# Shaping an antibody against a citrus leucine-rich repeat protein

The starting design is an antibody Fv that sits against loops of a leucine-rich repeat-containing N-terminal plant-type domain-containing protein from Citrus unshiu. All structures and binding outcomes here are computer predictions, not measurements.

Target sequence: MSSILDIRLTNNRLSGELPKNICNYLPYLKALFLDKNMLHGKIPSALSKCKQLQQLNLQFNNLSGAIPKEIGNLTMLKGIYLEYNKLHSEIPHEIANLRI

Starting design: VH: EVQLQQPGPVLVKPGPSVKISCKASGFTFTLYSMHWVKQSHGKSLEWIGLVLPRDGETYYNQQFKGKATLTVDTSSSTAYMDLNSLTSEDSAVYYCTRGGRYNFLMEVWGTGTTVTVSS VL: QIVLTQSPALMAASPGEKVTITCSVSSSVIDDVMHWYQQKSETSPKPWIYGTSYLASGVPVRFSGSGSGTSYSLTISSMEAEDAATYYCQQDYLQPFTFGGGTKLEIK

Numbering is sequential along each chain, and antibody residues are marked VH or VL. In CDR-H3, VH R101 pairs with target E83, VH Y102 lies against a largely hydrophobic patch, and VH F104 meets target Y84. CDR-H2 reaches target K36 and F60, while VL contacts target K86, H88 and S89.

## 1. VH S33->R

What happens when arginine replaces the CDR-H1 serine resting against target Y84?

Predicted affinity decreases sharply, and the antibody can no longer be placed reliably. A long, charged side chain may not fit this space.

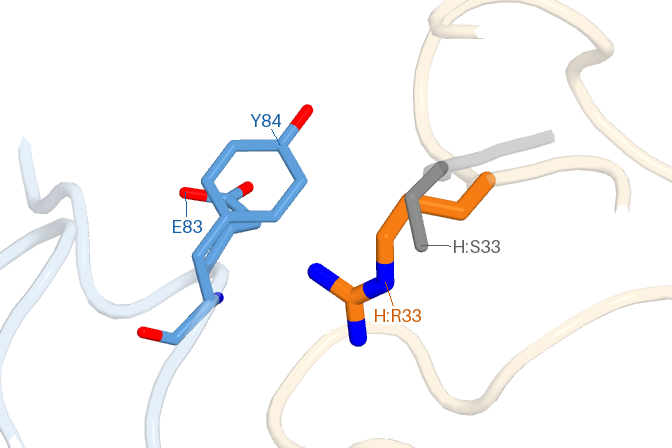
VH S33->R near target E83 and Y84, with the old side chain gray, the new one orange and target residues blue. Dashes in these pictures mark polar contacts in a single prediction; a bond that most other predictions lack is treated as absent in the text.

## 2. VH E57->Y and VL D92->E

VH E57 in CDR-H2 forms a salt bridge with target K36, while VL D92 in CDR-L3 touches target K86 and hydrogen-bonds to it through its own backbone. How do tyrosine and glutamate compare?

The calculation strongly disfavors the pair and finds no dependable complex. Losing the salt bridge could matter, as could lengthening the VL side chain.

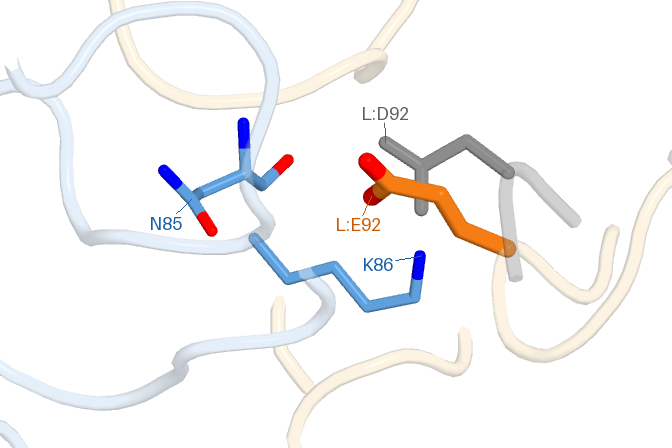
VL D92->E beside target N85 and K86.

## 3. VH Y32->R, L52->W and R101->L

VH Y32 in CDR-H1 grazes target Y84, and VH L52 in CDR-H2 contacts target F60 and Y84. VH R101 pairs with target E83 and shares a backbone hydrogen bond with Y84. What if all three change?

The candidate is far inferior by the score, with an uncertain binding mode. Crowding by tryptophan or the missing charge pair are plausible causes.

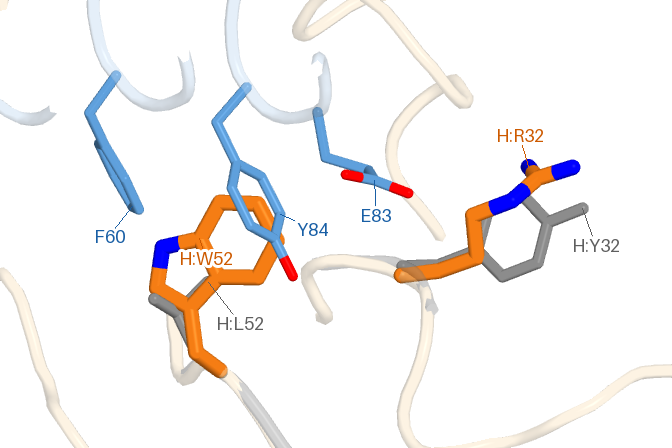
VH L52->W and Y32->R laid onto the earlier design's pose, near target F60, E83 and Y84.

## 4. VH L31->F and VL Y50->R

VH L31 in CDR-H1 brushes target E83 and Y84, and framework residue VL Y50 leans on target S89. What do a new ring and a positive charge do here?

Together they are predicted to weaken binding greatly. No trustworthy structure emerges to show which is responsible.

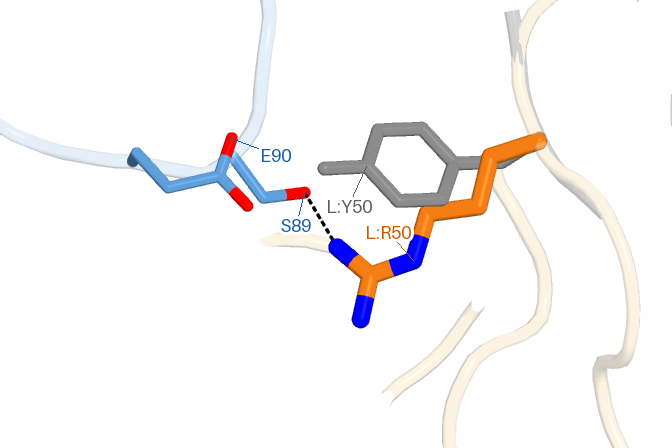
VL Y50->R beside target S89 and E90.

## 5. VH Y102->N

VH Y102 lies against target I67, L82, E83, L87 and I91, with backbone hydrogen bonds to N85, K86 and L87. How does asparagine fare in its place?

It is predicted to impair binding severely, leaving the orientation unresolved. A small polar amide probably cannot cover the hydrophobic patch as the ring does.

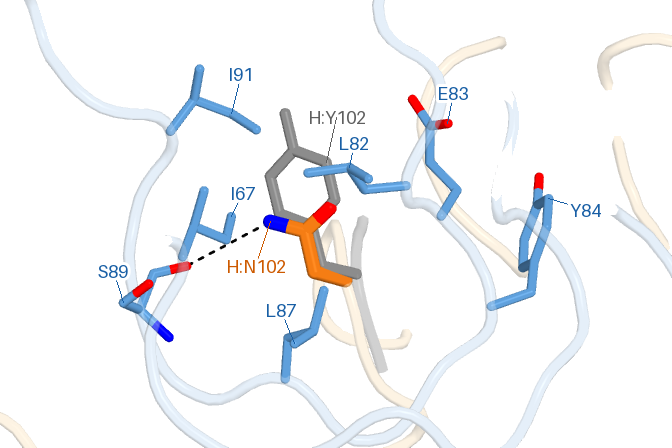
VH Y102->N among target I67, L82, E83, Y84, L87, S89 and I91.

## 6. VH S33->D

What if the serine touching target Y84 becomes aspartate?

Predicted affinity drops steeply, and no convincing complex forms. Since both charges are disfavored here, the site may need a small, neutral residue.

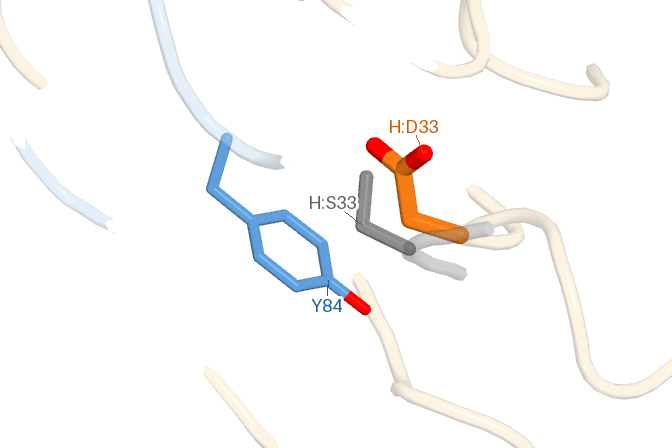
VH S33->D next to target Y84.

## 7. VH R101->L and VL D92->E

What follows from changing both the arginine paired with target E83 and the aspartate touching target K86?

This combination is heavily disfavored by the calculation, and its placement is unreliable. Leucine cannot keep the salt bridge, a likely cost, but neither substitution is tested alone.

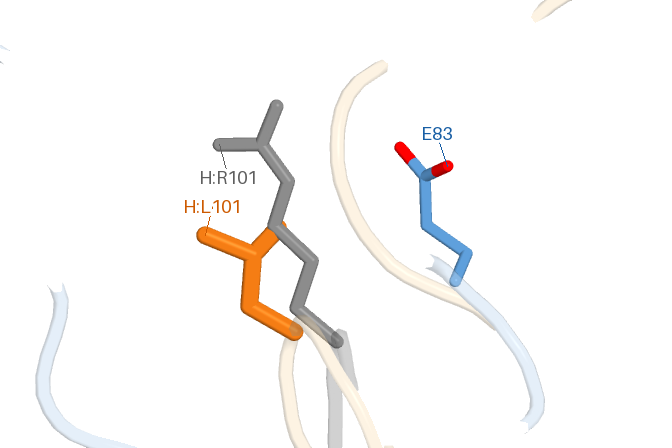
VH R101->L next to target E83.

## 8. VH Y102->F

What does removing the hydroxyl do to the ring lying on target I67, L82, L87 and I91?

Predicted affinity is essentially unchanged, so the starting design remains the best design so far. Phenylalanine keeps the packing and backbone bonds and adds a contact with target S89, which VL Y50 loses. The ring appears to matter more than its hydroxyl.

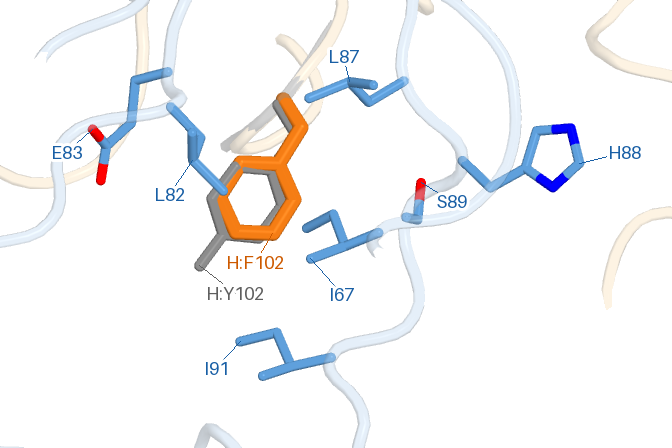
VH Y102->F among target I67, L82, E83, L87, H88, S89 and I91.

## 9. VH F104->W and VL Y50->R

VH F104 rests on target Y84, and VL Y50 on target S89. How does a larger ring combine with arginine?

The calculation rates the candidate about level, and it is not kept. Tryptophan reaches target F60 as well as Y84, but arginine finds no lasting partner. VH N103 and E107 lose hydrogen bonds to target S89, as does VL D32 to target G65. Gains and losses may cancel.

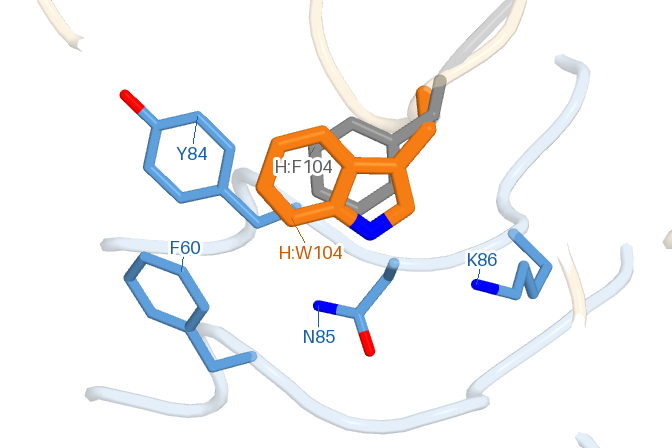
VH F104->W near target F60, Y84, N85 and K86.

## 10. VH Y32->F, VH Y59->R and VL D92->R

VH Y32 skims target Y84, VH Y59 in CDR-H2 contacts target F60, and VL D92 meets target K86. What comes of a phenylalanine and two arginines?

Binding is predicted to weaken drastically, with no clear docking arrangement. Repulsion between VL R92 and target K86 is one possible contributor.

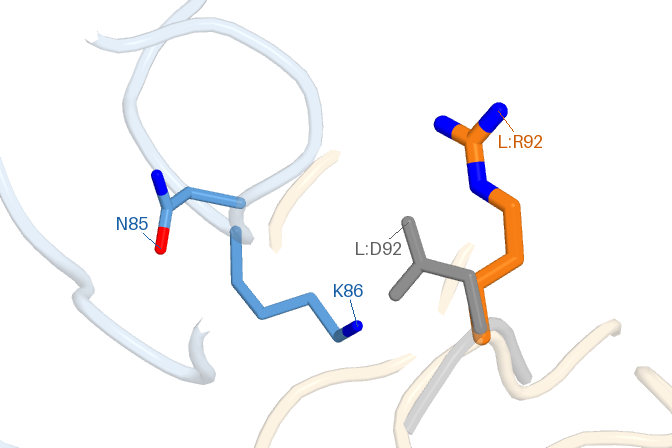
VL D92->R laid onto the earlier design's pose, beside target N85 and K86.

## 11. VH L52->V, F104->W and M106->L

VH L52 touches target F60 and Y84, VH F104 touches target Y84, and VH M106 in CDR-H3 has no persistent target contact. What does reshaping these hydrophobic residues do?

It is predicted to strengthen binding, giving a new best design so far. Valine keeps only target Y84, tryptophan spans target F60, Y84 and K86, and leucine stays off the target. VL D92 gains a salt bridge with target K86 and VL Y50 meets target H88, while VL D32 releases target S64 and G65. The smaller valine may make room for tryptophan, though the credit belongs to the set.

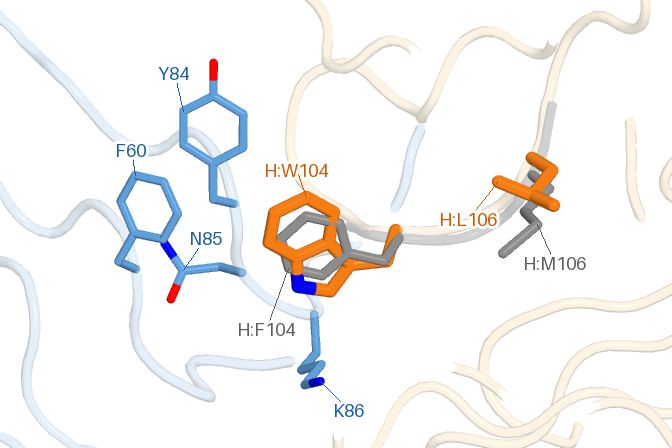
VH F104->W and M106->L, with target F60, Y84, N85 and K86.

## 12. VH Y59->E and Y102->L

These tyrosines cover target F60 and the hydrophobic patch, respectively. How do glutamate and leucine serve instead?

The candidate is inferior by the score and is set aside. Glutamate makes no stable contact. Leucine keeps the backbone bonds and target I67, L82 and L87, gaining S89 but losing E83 and I91. Reduced aromatic coverage at either site could explain the decline.

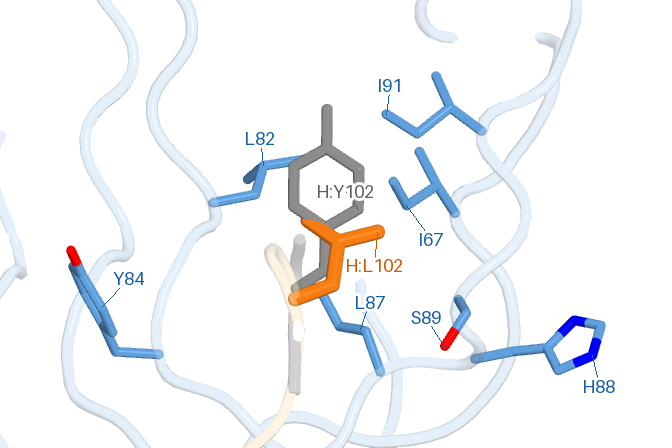
VH Y102->L among target I67, L82, Y84, L87, H88, S89 and I91.

## 13. VL F97->L

VL F97 in CDR-L3 has no regular contact with the target. What happens when it becomes leucine?

Predicted affinity decreases greatly. Leucine also stays off the target, but VH W104 loses its contact with target K86, and VL D92 its hydrogen bond and salt bridge there. VH R101 regains a backbone bond to target Y84, and VL I30 meets target H40. The phenylalanine may brace the loops around target K86.

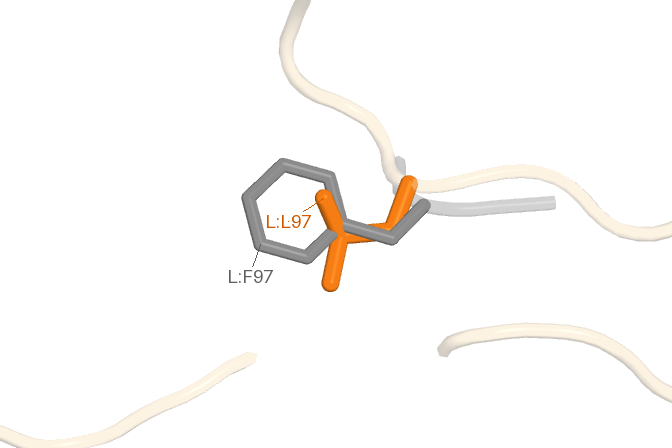
VL F97->L, with no target residue close enough to draw.

## 14. VH W104->I

How does isoleucine compare with the tryptophan spanning target F60, Y84 and K86?

It is far inferior by the score, and the complex becomes ill-defined. A compact, branched side chain probably cannot bridge that broad surface.

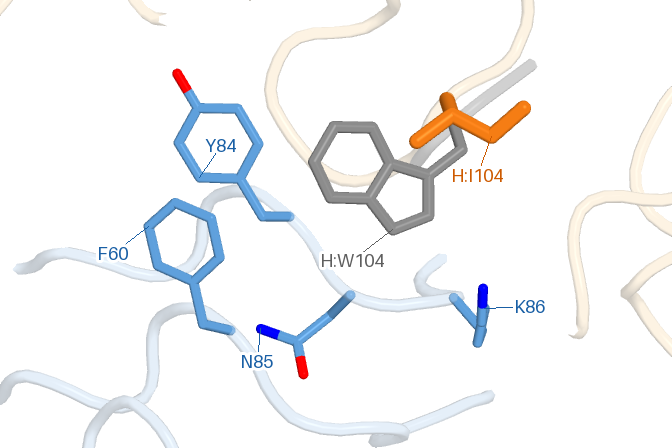
VH W104->I near target F60, Y84, N85 and K86.

## 15. VH R101->K and VL Y50->L

VH R101 pairs with target E83, while VL Y50 now touches and hydrogen-bonds to target H88 and S89. What do lysine and leucine bring?

They are predicted to impair binding badly, and no credible placement is found. Lysine keeps the charge without arginine's geometry, and leucine lacks the ring and hydroxyl. Either difference might be costly.

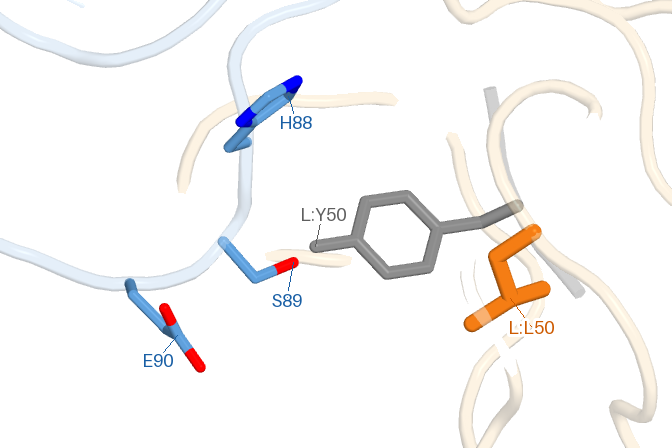
VL Y50->L beside target H88, S89 and E90.

## 16. VL P96->I

This CDR-L3 proline makes no sustained target contact. What is the effect of isoleucine?

Predicted affinity increases over candidate 11, and the substitution is carried forward. Isoleucine does not engage the target either, although VH R101 recovers its backbone bond with target Y84. Direct contacts do not explain the gain, which may reflect a shift in loop shape.

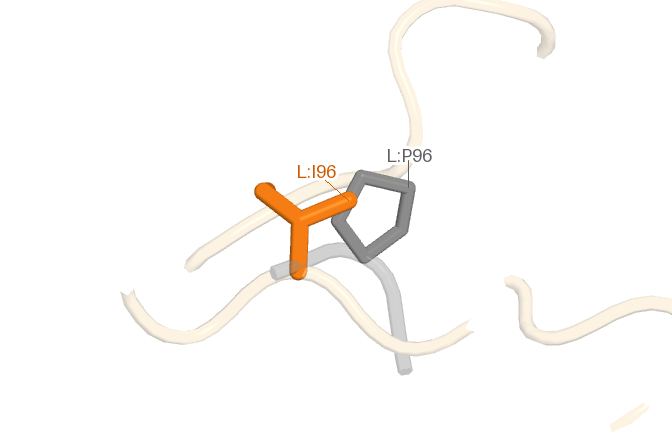
VL P96->I, with no target residue near enough to show.

## 17. VH G100->A and VL I30->K

Neither VH G100 in CDR-H3 nor VL I30 in CDR-L1 consistently touches the target. How do alanine and lysine fare?

The calculation favors the pair over candidate 16, and both are kept. VL K30 lies against target H40, and neighboring VL D31 gains hydrogen bonds to target H40 and the backbone of G41. Alanine remains out of contact but may stiffen its loop. Their contributions cannot be separated.

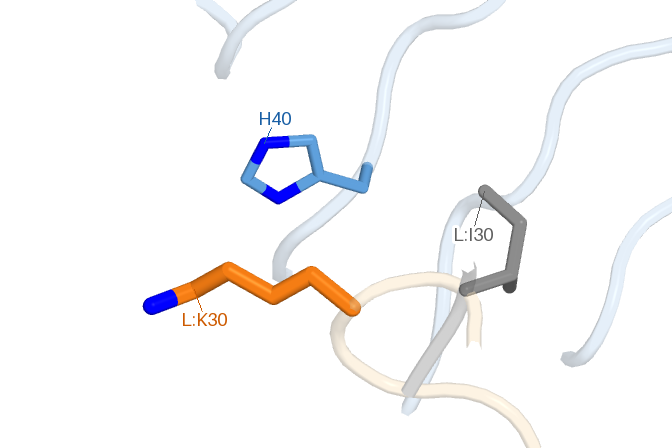
VL I30->K beside target H40, with the old binder laid onto the new pose.

## The resulting design

Candidate 17 is the best overall, with far stronger predicted binding than the start and a confidently modelled interface. It carries VH L52->V, G100->A, F104->W and M106->L, plus VL I30->K and P96->I.

Final design: VH: EVQLQQPGPVLVKPGPSVKISCKASGFTFTLYSMHWVKQSHGKSLEWIGLVVPRDGETYYNQQFKGKATLTVDTSSSTAYMDLNSLTSEDSAVYYCTRGARYNWLLEVWGTGTTVTVSS VL: QIVLTQSPALMAASPGEKVTITCSVSSSVKDDVMHWYQQKSETSPKPWIYGTSYLASGVPVRFSGSGSGTSYSLTISSMEAEDAATYYCQQDYLQIFTFGGGTKLEIK

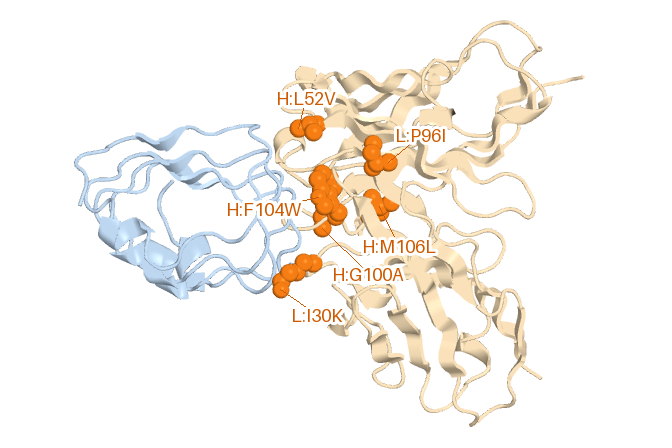
The whole final complex, with the target pale blue, the binder pale orange and side chains that differ from the start as orange spheres.

## What this target wants

The predictions favor an interface built on CDR-H3: arginine at VH 101 for target E83, tyrosine or phenylalanine at VH 102 for the hydrophobic patch, and a broad aromatic at VH 104 for target F60, Y84 and K86. Hydrogen bonds from VH Y102 and N103 fasten this loop to the target backbone.

Around it, the favored design places acids opposite lysines, with VH E57 at target K36 and VL D32 and D92 at target K86. VL Y50 and Y54 cover target S89 and H88, while VL K30 and D31 engage target H40. Away from the target, phenylalanine is preferred to leucine at VL 97, and isoleucine to proline at VL 96.

The calculations argue against charged replacements at VH 33, a small polar residue at VH 102 and losing the ring at VH 104. Replacing VH R101 or VL D92 also looks risky, although that evidence comes only from combined substitutions.